# A nanobody against a bacterial putative ATP/GTP-binding protein

Target, a putative ATP/GTP-binding protein: MKQITFAPRNHLLTNTNTWTPDSQWLVFDVRPSGASFTGETIERVNIHTGEVEVIYRASQGAHVGVVTVHPKSEKYVFIHGPENPDEHGITISIIDAESLLKAAR

Starting nanobody, numbered sequentially: QVQLVESGGGLVQAGGSLRLSCAASGSLSSNNIRGWYRQAPGKQRELVAAILGNGSTGYADSVKGRFTISRGNAKNTVYLQMNSLSVEDTAVYYCAARDFSFRGGRLYLGPEPYWGQGTQVTVSS

Folding the sequences together gives this model.
């Protein structure tokens, strides 16, 4: 058994599909408490180096979490809470290289 | 405030190789797309290659198989390896960074990319 993250933060994995397709990274969200949906970042850790990268950071006031990764591609799916106080604005967001690169053209 | 500085341009013979670097300083958001664009004289600026924070890449058809975009170990530097260069690759090359976010399940790009000043690449026959 080997610990790969050492920061004093709550690193939360989902139940399934936490490995990137290349098997080099585990994805997780970071939150103040494991009991509630209060995370602000989607992150990943390299299992060989322990390097941690922020994949997405929510805007002020929004929360993100419950990330999974597509088994065959670099698509990251997660829950994104609302930025404003309106309730039930929770949406599913996808970090998808094809869509982001197309929008960047 | 973000500043991007390109380097590595120059004169190279056709068939040769060149590696461009783009160093970022200032406060890039974690949600950014880094890329290389080029502009030949009398032509519009075009996307050449781009890389996301998760390492995923995309290329223009004209450079696929010859150019490779990558990130440096420190993550604030992006490289463009250009192989099998031809005279048609002659252009000013610009690096760019652009923020993105999600609101209500929709993707939003920042209103304007951050641009470097450009570096000249000249391929002689």
């Amino acid at each position: 058994m080997k610990q790969i993250t050492f920061a004093p933060r709550n690193h939360l994995l989902t139940n399934t599909n936490t490995w990137t397709p290349d098997s080099q990274w585990l994805v997780f969200d970071v939150r103040p408490s494991g009991a509630s949906f209060t995370g602000e970042t989607i992150e990943r850790v390299n299992i060989h180096t322990g390097e941690v990268e922020v994949i997405y950071r929510a805007s002020q006031g929004a929360h993100v979490g419950v990330v999974t990764v597509h088994p065959k591609s670099e698509k990251y799916v997660f829950i994104h809470g609302p930025e404003n106080p309106d309730e039930h604005g929770i949406t599913i967001s996808i970090i998808d290289a094809e869509s982001l690169l197309k929008a960047a053209r | 405030q973000v500043q991007l500085v390109e380097s590595g341009g120059g004169l190279v013979q056709a068939g040769g190789s060149l590696r461009l670097s783009c160093a970022a300083s200032g406060s890039l958001s974690s949600n950014n797309i880094r890329g290389w664009y080029r502009q030949a004289p009398g032509k519009q600026r075009e996307l050449v290659a781009a890389i996301l924070g998760n390492g995923s890449t995309g290329y223009a058809d004209s450079v696929k198989g010859r150019f490779t975009i990558s990130r440096g170990n420190a993550k604030n530097t992006v490289y463009l390896q250009m192989n099998s260069l031809s005279v048609e690759d002659t252009a000013v090359y610009y690096c760019a960074a652009r923020d993105f976010s999600f609101r209500g399940g929709r993707l939003y790009l920042g209103p304007e990319p951050y641009w470097g000043q450009g570096t000249q690449v000249t391929v002689s026959s």

All structures and binding outcomes here are computed predictions, not measurements.

## CDR2 and CDR3 along the target's strands and helix

Step 1 makes the replacements L52Q, G55A and G105R, and the model rates the variant less likely to bind than its parent, the starting design. In CDR2, Leu52 rests on the target's helical Ala97 and Leu100, while Gly55 grazes target Arg44. In CDR3, Gly105 forms a backbone hydrogen bond to target Thr91. The variant has no reliable pose, but a polar glutamine may suit the helix poorly, and either glycine site may lack room.

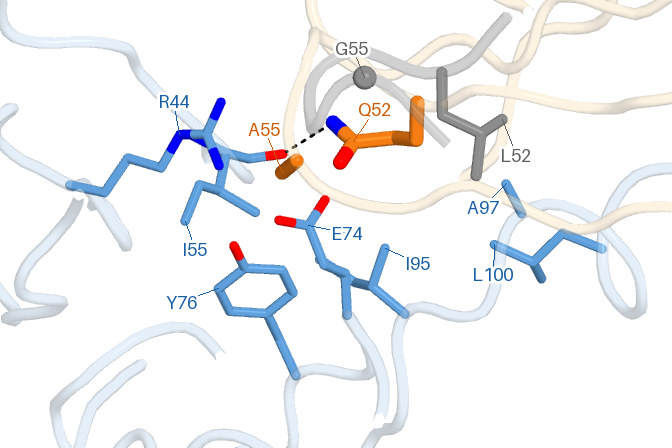
L52Q and G55A, with old side chains gray, new ones orange, and target residues including Arg44, Ala97 and Leu100 blue. Throughout, dashed lines are the polar contacts of just the one model drawn; only those that persist from model to model count as bonds in the text.

Step 2, S101D with R103L in CDR3, also lowers the predicted likelihood of binding. Binder Ser101 only brushes target Tyr56, but Arg103 forms a salt bridge with target Glu83. Removing that positive charge while adding a negative one nearby may explain why no clear complex emerges.

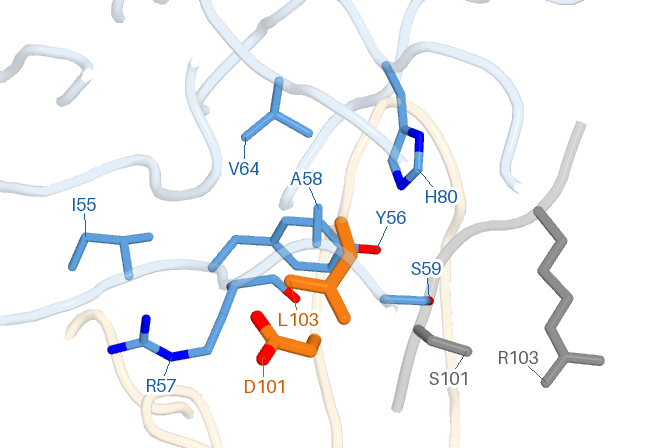
R103L and S101D on the parent's pose, near target Tyr56, Arg57 and His80.

With S56R and F100N, step 3 is less likely to bind, by the model. Binder Ser56 lies against target Ala97, and Phe100 spans target Tyr56 and Leu100. The new contacts are uncertain, though asparagine would offer less nonpolar surface and arginine could crowd the helix.

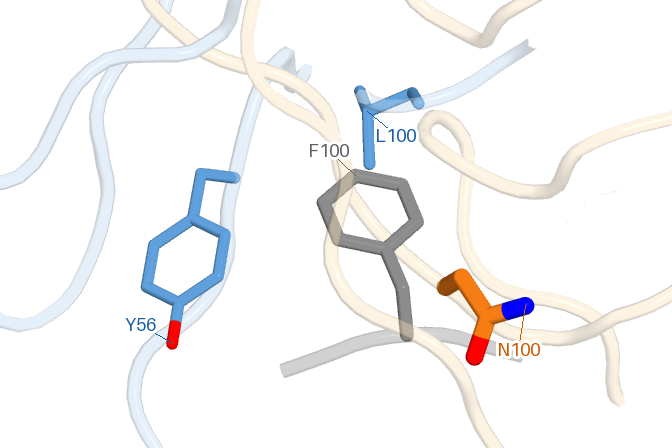
F100N on the parent's pose, beside target Tyr56 and Leu100.

## Binder position 54 and its neighbours

Step 4 combines S30T and N31L in CDR1 with N54E in CDR2, and predicted binding becomes less likely. The parent's Ser30 touches target Val54, and its Asn31 and Asn54 hydrogen-bond to the backbones of target Arg57 and Glu74, respectively. The variant cannot be placed reliably, perhaps because neither the leucine nor the glutamate side chain can donate such a bond.

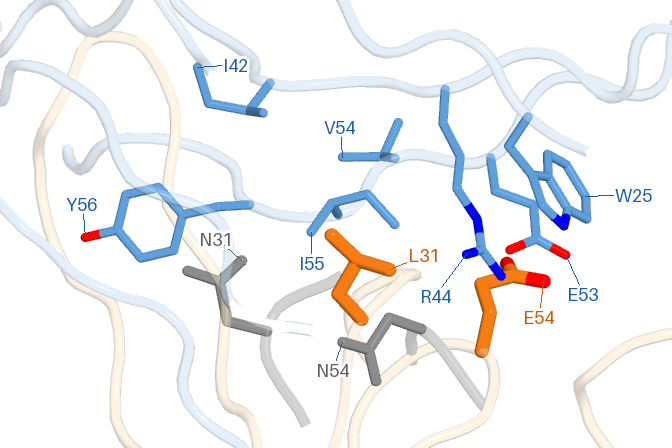
N54E and N31L on the parent's pose, with target Arg44, Ile55 and Tyr56.

The model likewise finds step 5, N54D with G58N, less likely to bind. Its pose is unresolved, but aspartate would bring a negative charge near target Glu74. Binder Gly58, which skims target Leu101, gains a polar group that may also contribute.

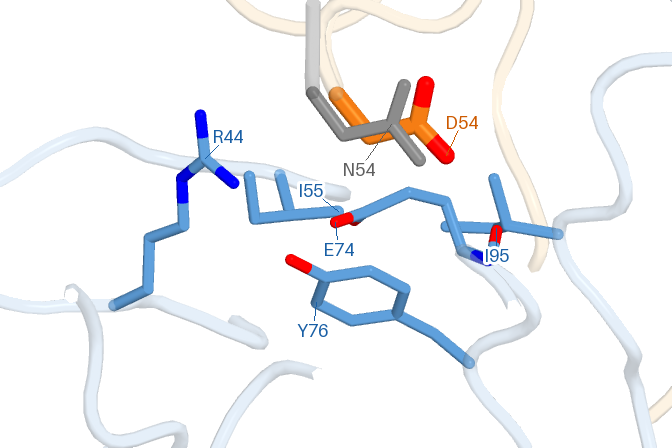
N54D on the parent's pose, among target Arg44, Glu74 and Tyr76.

Step 6 introduces N54W and L109K, is far more likely to bind by the model, and becomes the parent. Like the asparagine, Trp54 touches target Ile55 and Tyr76 and bonds through its backbone to target Arg44. It also packs against target Arg44, Glu53 and Ile95 and hydrogen-bonds to Glu74. In CDR3, Lys109 makes less contact with target Ala103 than leucine did. The broad indole ring is the likelier source of the gain, although neither replacement is tested alone.

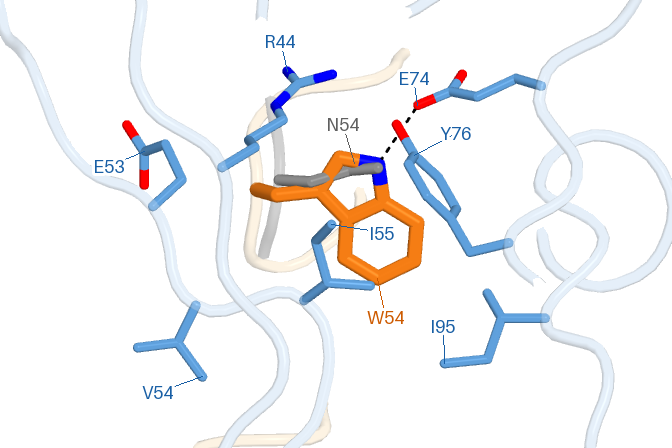
N54W, with the old binder laid onto the new pose, among target Arg44, Ile55, Glu74, Tyr76 and Ile95.

L52I, G53A and G55L in step 7 make predicted binding far less likely. The parent's Leu52 covers target Ala97, Leu100 and Leu101, while the glycines flanking Trp54 have little or no target contact. No dependable pose results. The glycines may permit a turn that these side chains disturb, or isoleucine's branching may fit the helix badly.

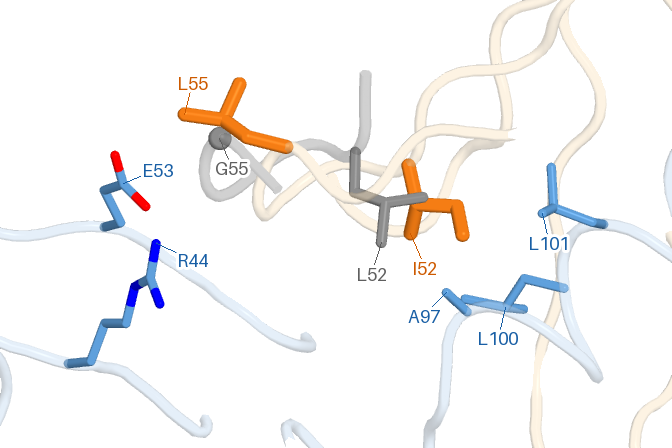
L52I and G55L, with target Arg44, Ala97, Leu100 and Leu101.

Step 8 pairs W54S with G58N, and the modelled chance of binding falls sharply. Serine is too small to span target Ile55, Tyr76 and Ile95 as tryptophan does, a plausible reason for the unsettled complex. Binder Asn58, replacing the glycine near target Leu101, may share the blame.

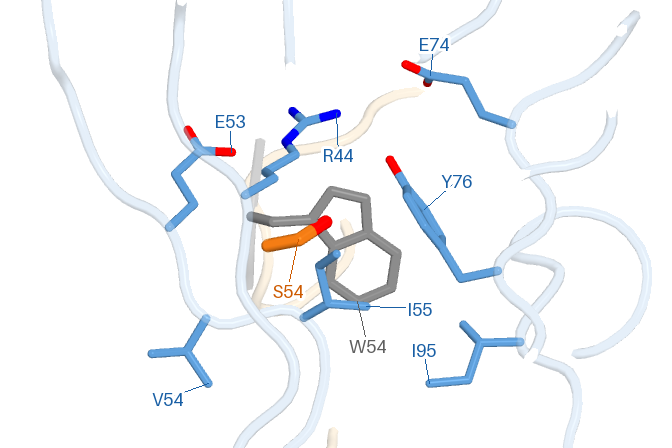
W54S among target Ile55, Tyr76 and Ile95.

## The aromatic side chains of CDR2 and CDR3

After F100L and F102L in step 9, the model finds binding about as likely as before, and the parent stays. Binder Leu100 still meets target Leu100 but loses Tyr56. Binder Leu102 touches target Tyr56, His80 and Ser93, without phenylalanine's backbone bond to Tyr56. Binder Gly105 and Leu107 gain backbone bonds with target Ile94, while CDR1 loses contacts with target Arg57, so gains and losses may cancel.

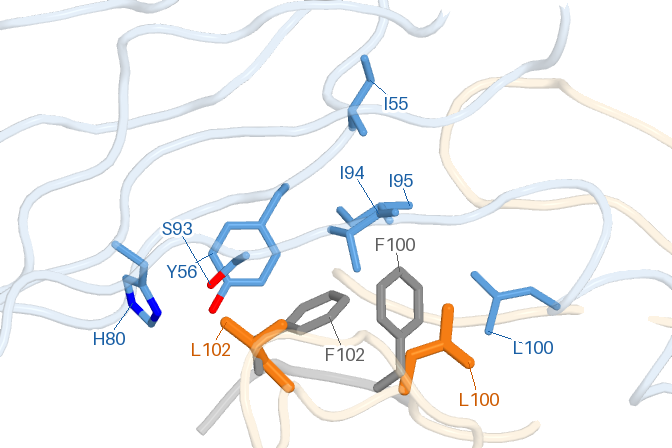
F102L and F100L, with target Tyr56, His80, Ser93 and Leu100.

Step 10, W54D with F102Y, is far less likely to bind in the prediction. Aspartate gives up the indole's packing surface and puts an acid near target Glu53 and Glu74. Tyrosine adds a hydroxyl to a ring lying against target Tyr56 and Ile95. The pose is uncertain, and the two effects cannot be separated.

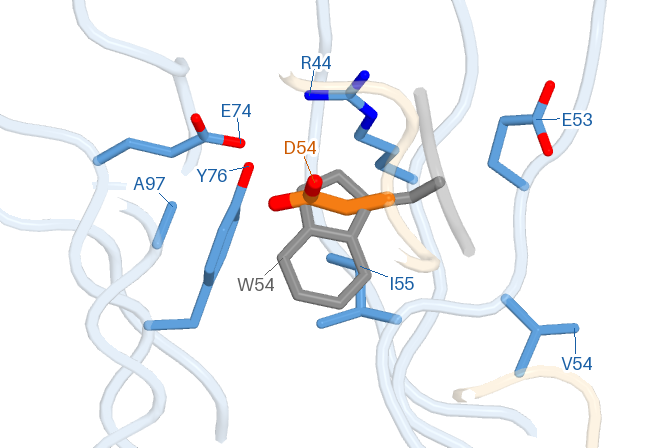
W54D on the parent's pose, near target Glu53, Ile55 and Glu74.

Step 11 joins W54D to K109L, again with a large drop in the computed likelihood of binding. Restoring the leucine that originally packed against target Ala103 yields no credible complex, which points to position 54 as the more important site in step 6.

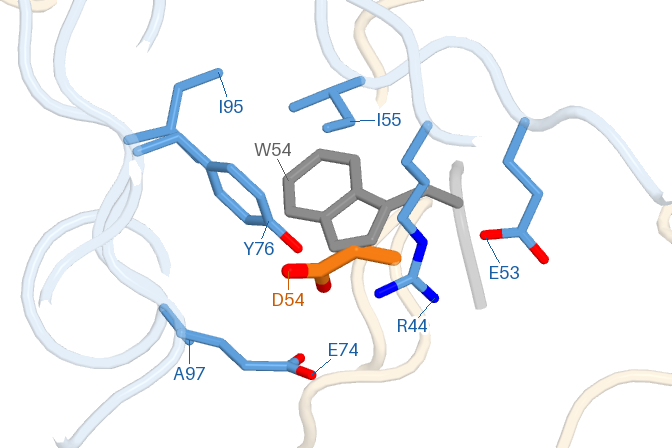
W54D among target Arg44, Glu74, Tyr76 and Ile95.

F100Q and F102Q leave step 12 far less likely to bind, by the model. The phenylalanines cover a patch including target Tyr56, Ile95 and Leu100, and the glutamine variant finds no firm placement. Since leucines are tolerated here, nonpolar character seems to matter more than aromaticity.

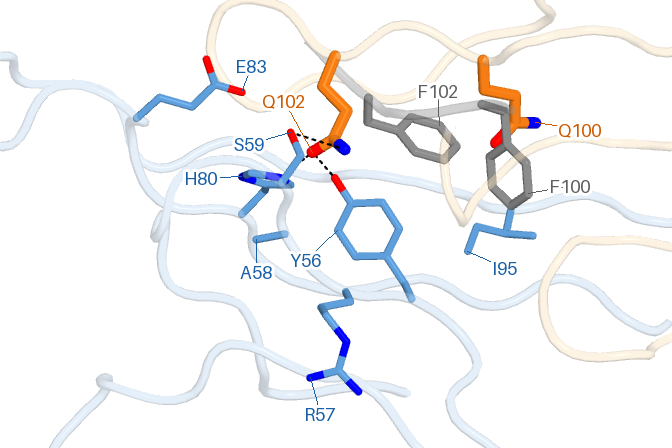
F102Q and F100Q, with target Tyr56, His80 and Ile95.

## The target's helix and the strand around Ile55

Step 13 makes G58L and P113Y, is predicted to be more likely to bind, and becomes the parent. Where glycine hardly reached the helix, binder Leu58 packs against target Leu101 and Lys102. In CDR3, Tyr113 hydrogen-bonds to the backbone of target Ala103, whereas proline had no lasting contact. Either addition could account for the gain.

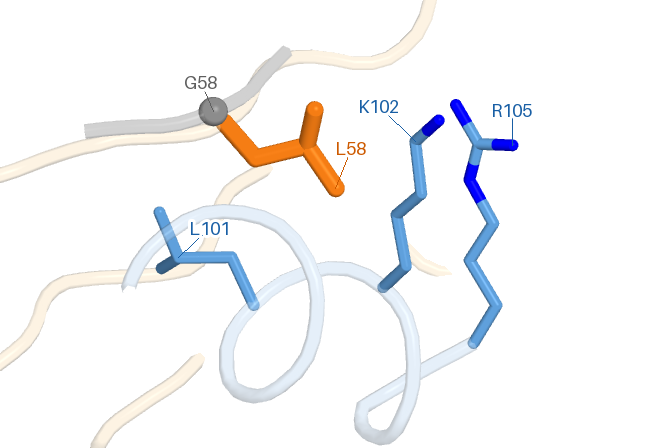
G58L beside target Leu101, Lys102 and Arg105.

G53N, F100L and F102I in step 14 raise the modelled likelihood of binding, and all are carried forward. Binder Asn53 hydrogen-bonds to the backbone of target Val54 and Ile55, a strand that glycine only grazed. Binder Leu100 meets target Leu100, and Ile102 touches target Tyr56 and His80, a narrower footprint than the rings had. Binder Gly105 gains a backbone bond with target Ile94. Because the similar CDR3 changes of step 9 were neutral, Asn53 is a plausible but unproven cause.

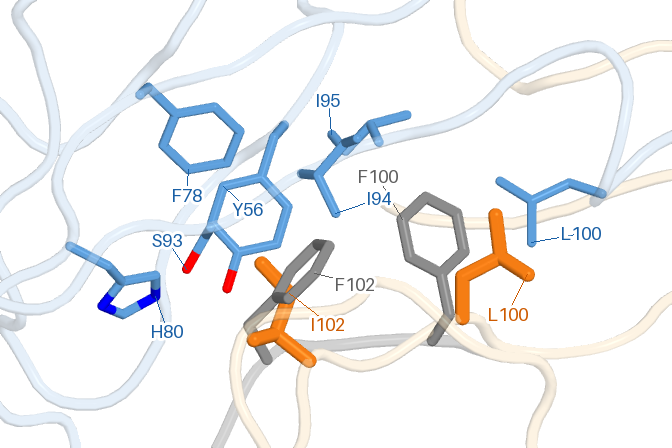
F102I and F100L, with target Tyr56, His80 and Leu100.

Step 15 brings N31D and Y113W, and the model judges binding far less likely. Binder Asp31 loses asparagine's contacts with target Tyr56 and the Arg57 backbone, possibly for want of a hydrogen-bond donor, and the strand bonds of binder Asn53 vanish too. Trp113 packs against target Ala104, which the parent's tyrosine only brushes, but this evidently does not compensate.

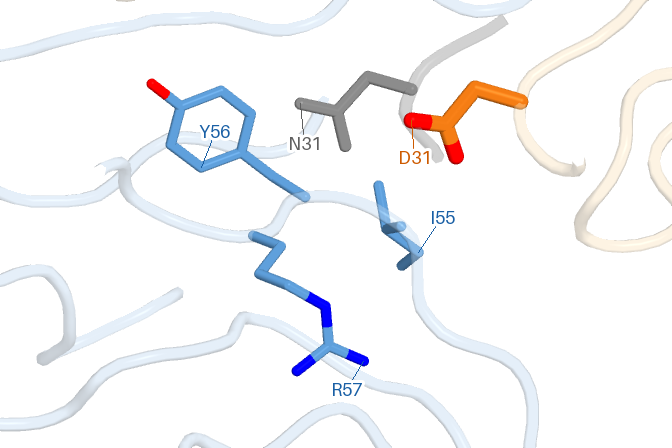
N31D beside target Ile55, Tyr56 and Arg57.

## CDR2 around target Glu74

With W54F and S56I, step 16 is far less likely to bind, by the model. Binder Phe54 still touches target Ile55 and Tyr76 but loses Arg44, Ile95 and Ala97. Binder Ile56 packs against target Glu74, Ala97 and Leu101. Neither keeps its predecessor's hydrogen bond to target Glu74, and binder Lys75 loses its salt bridge with target Glu53. Nonpolar packing alone appears insufficient here.

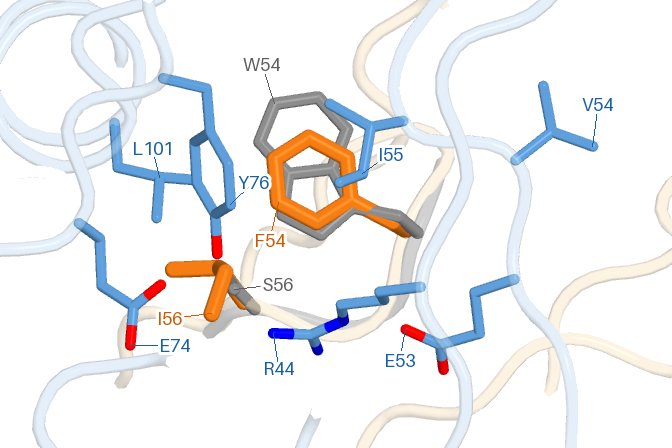
W54F and S56I, with target Ile55, Glu74, Tyr76 and Leu101.

Step 17 combines N53A, W54K and G55D, and predicted binding becomes far less likely. Alanine cannot make asparagine's side-chain bonds to the target strand, lysine lacks the indole's flat surface, and aspartate replaces a flexible glycine near target Arg44. Without a trustworthy pose, any of these may be responsible.

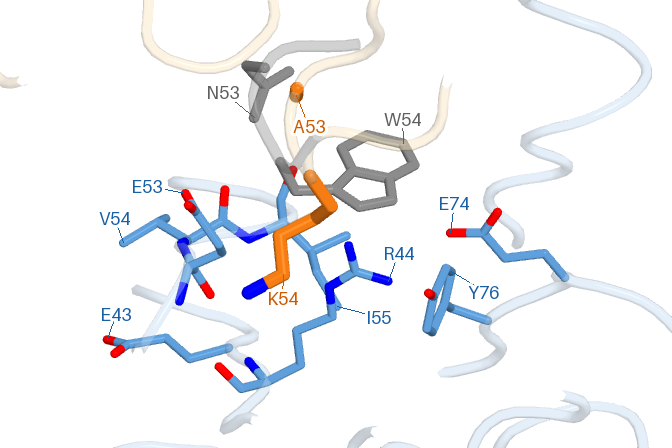
W54K and N53A on the parent's pose, with target Arg44, Val54, Ile55 and Glu74.

## The whole interface

The best design comes from step 14 and carries G53N, N54W, G58L, F100L, F102I, L109K and P113Y. The model places it with confidence and rates it far more likely to bind than the start.

Final nanobody: QVQLVESGGGLVQAGGSLRLSCAASGSLSSNNIRGWYRQAPGKQRELVAAILNWGSTLYADSVKGRFTISRGNAKNTVYLQMNSLSVEDTAVYYCAARDLSIRGGRLYKGPEYYWGQGTQVTVSS

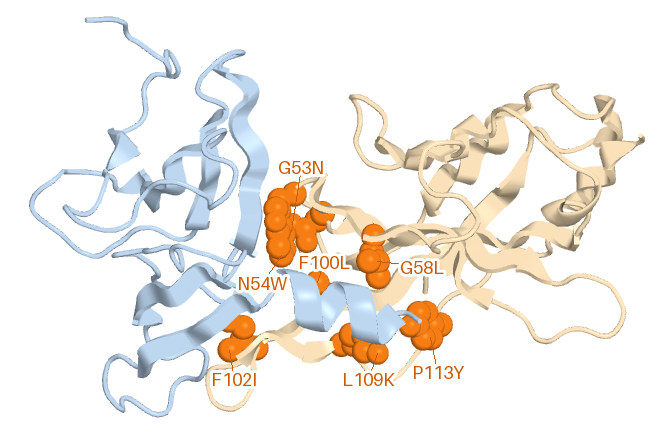
The final complex, with the target pale blue, the binder pale orange and side chains that differ from the start as orange spheres.

The predictions favor, above all, tryptophan at binder position 54, where it covers target Ile55, Tyr76 and Ile95 and hydrogen-bonds to Glu74. Around it, they favor polar side chains at binder Asn31, Asn53 and Ser56, which bond to the target's backbone or to its Glu74. Facing the helix, they favor leucines at binder positions 52 and 58. Binder positions 100 and 102 accept aromatic or aliphatic nonpolar residues, with the smaller ones accompanied by backbone pairing between CDR3 and target Ile94.

Because every step changes several residues, the cautions are inferences. The predictions disfavor small or charged residues at binder position 54, polar amides at 52, 100 and 102, replacement of binder Gly55, and trading away hydrogen bonds to the target's strand or Glu74 for nonpolar bulk.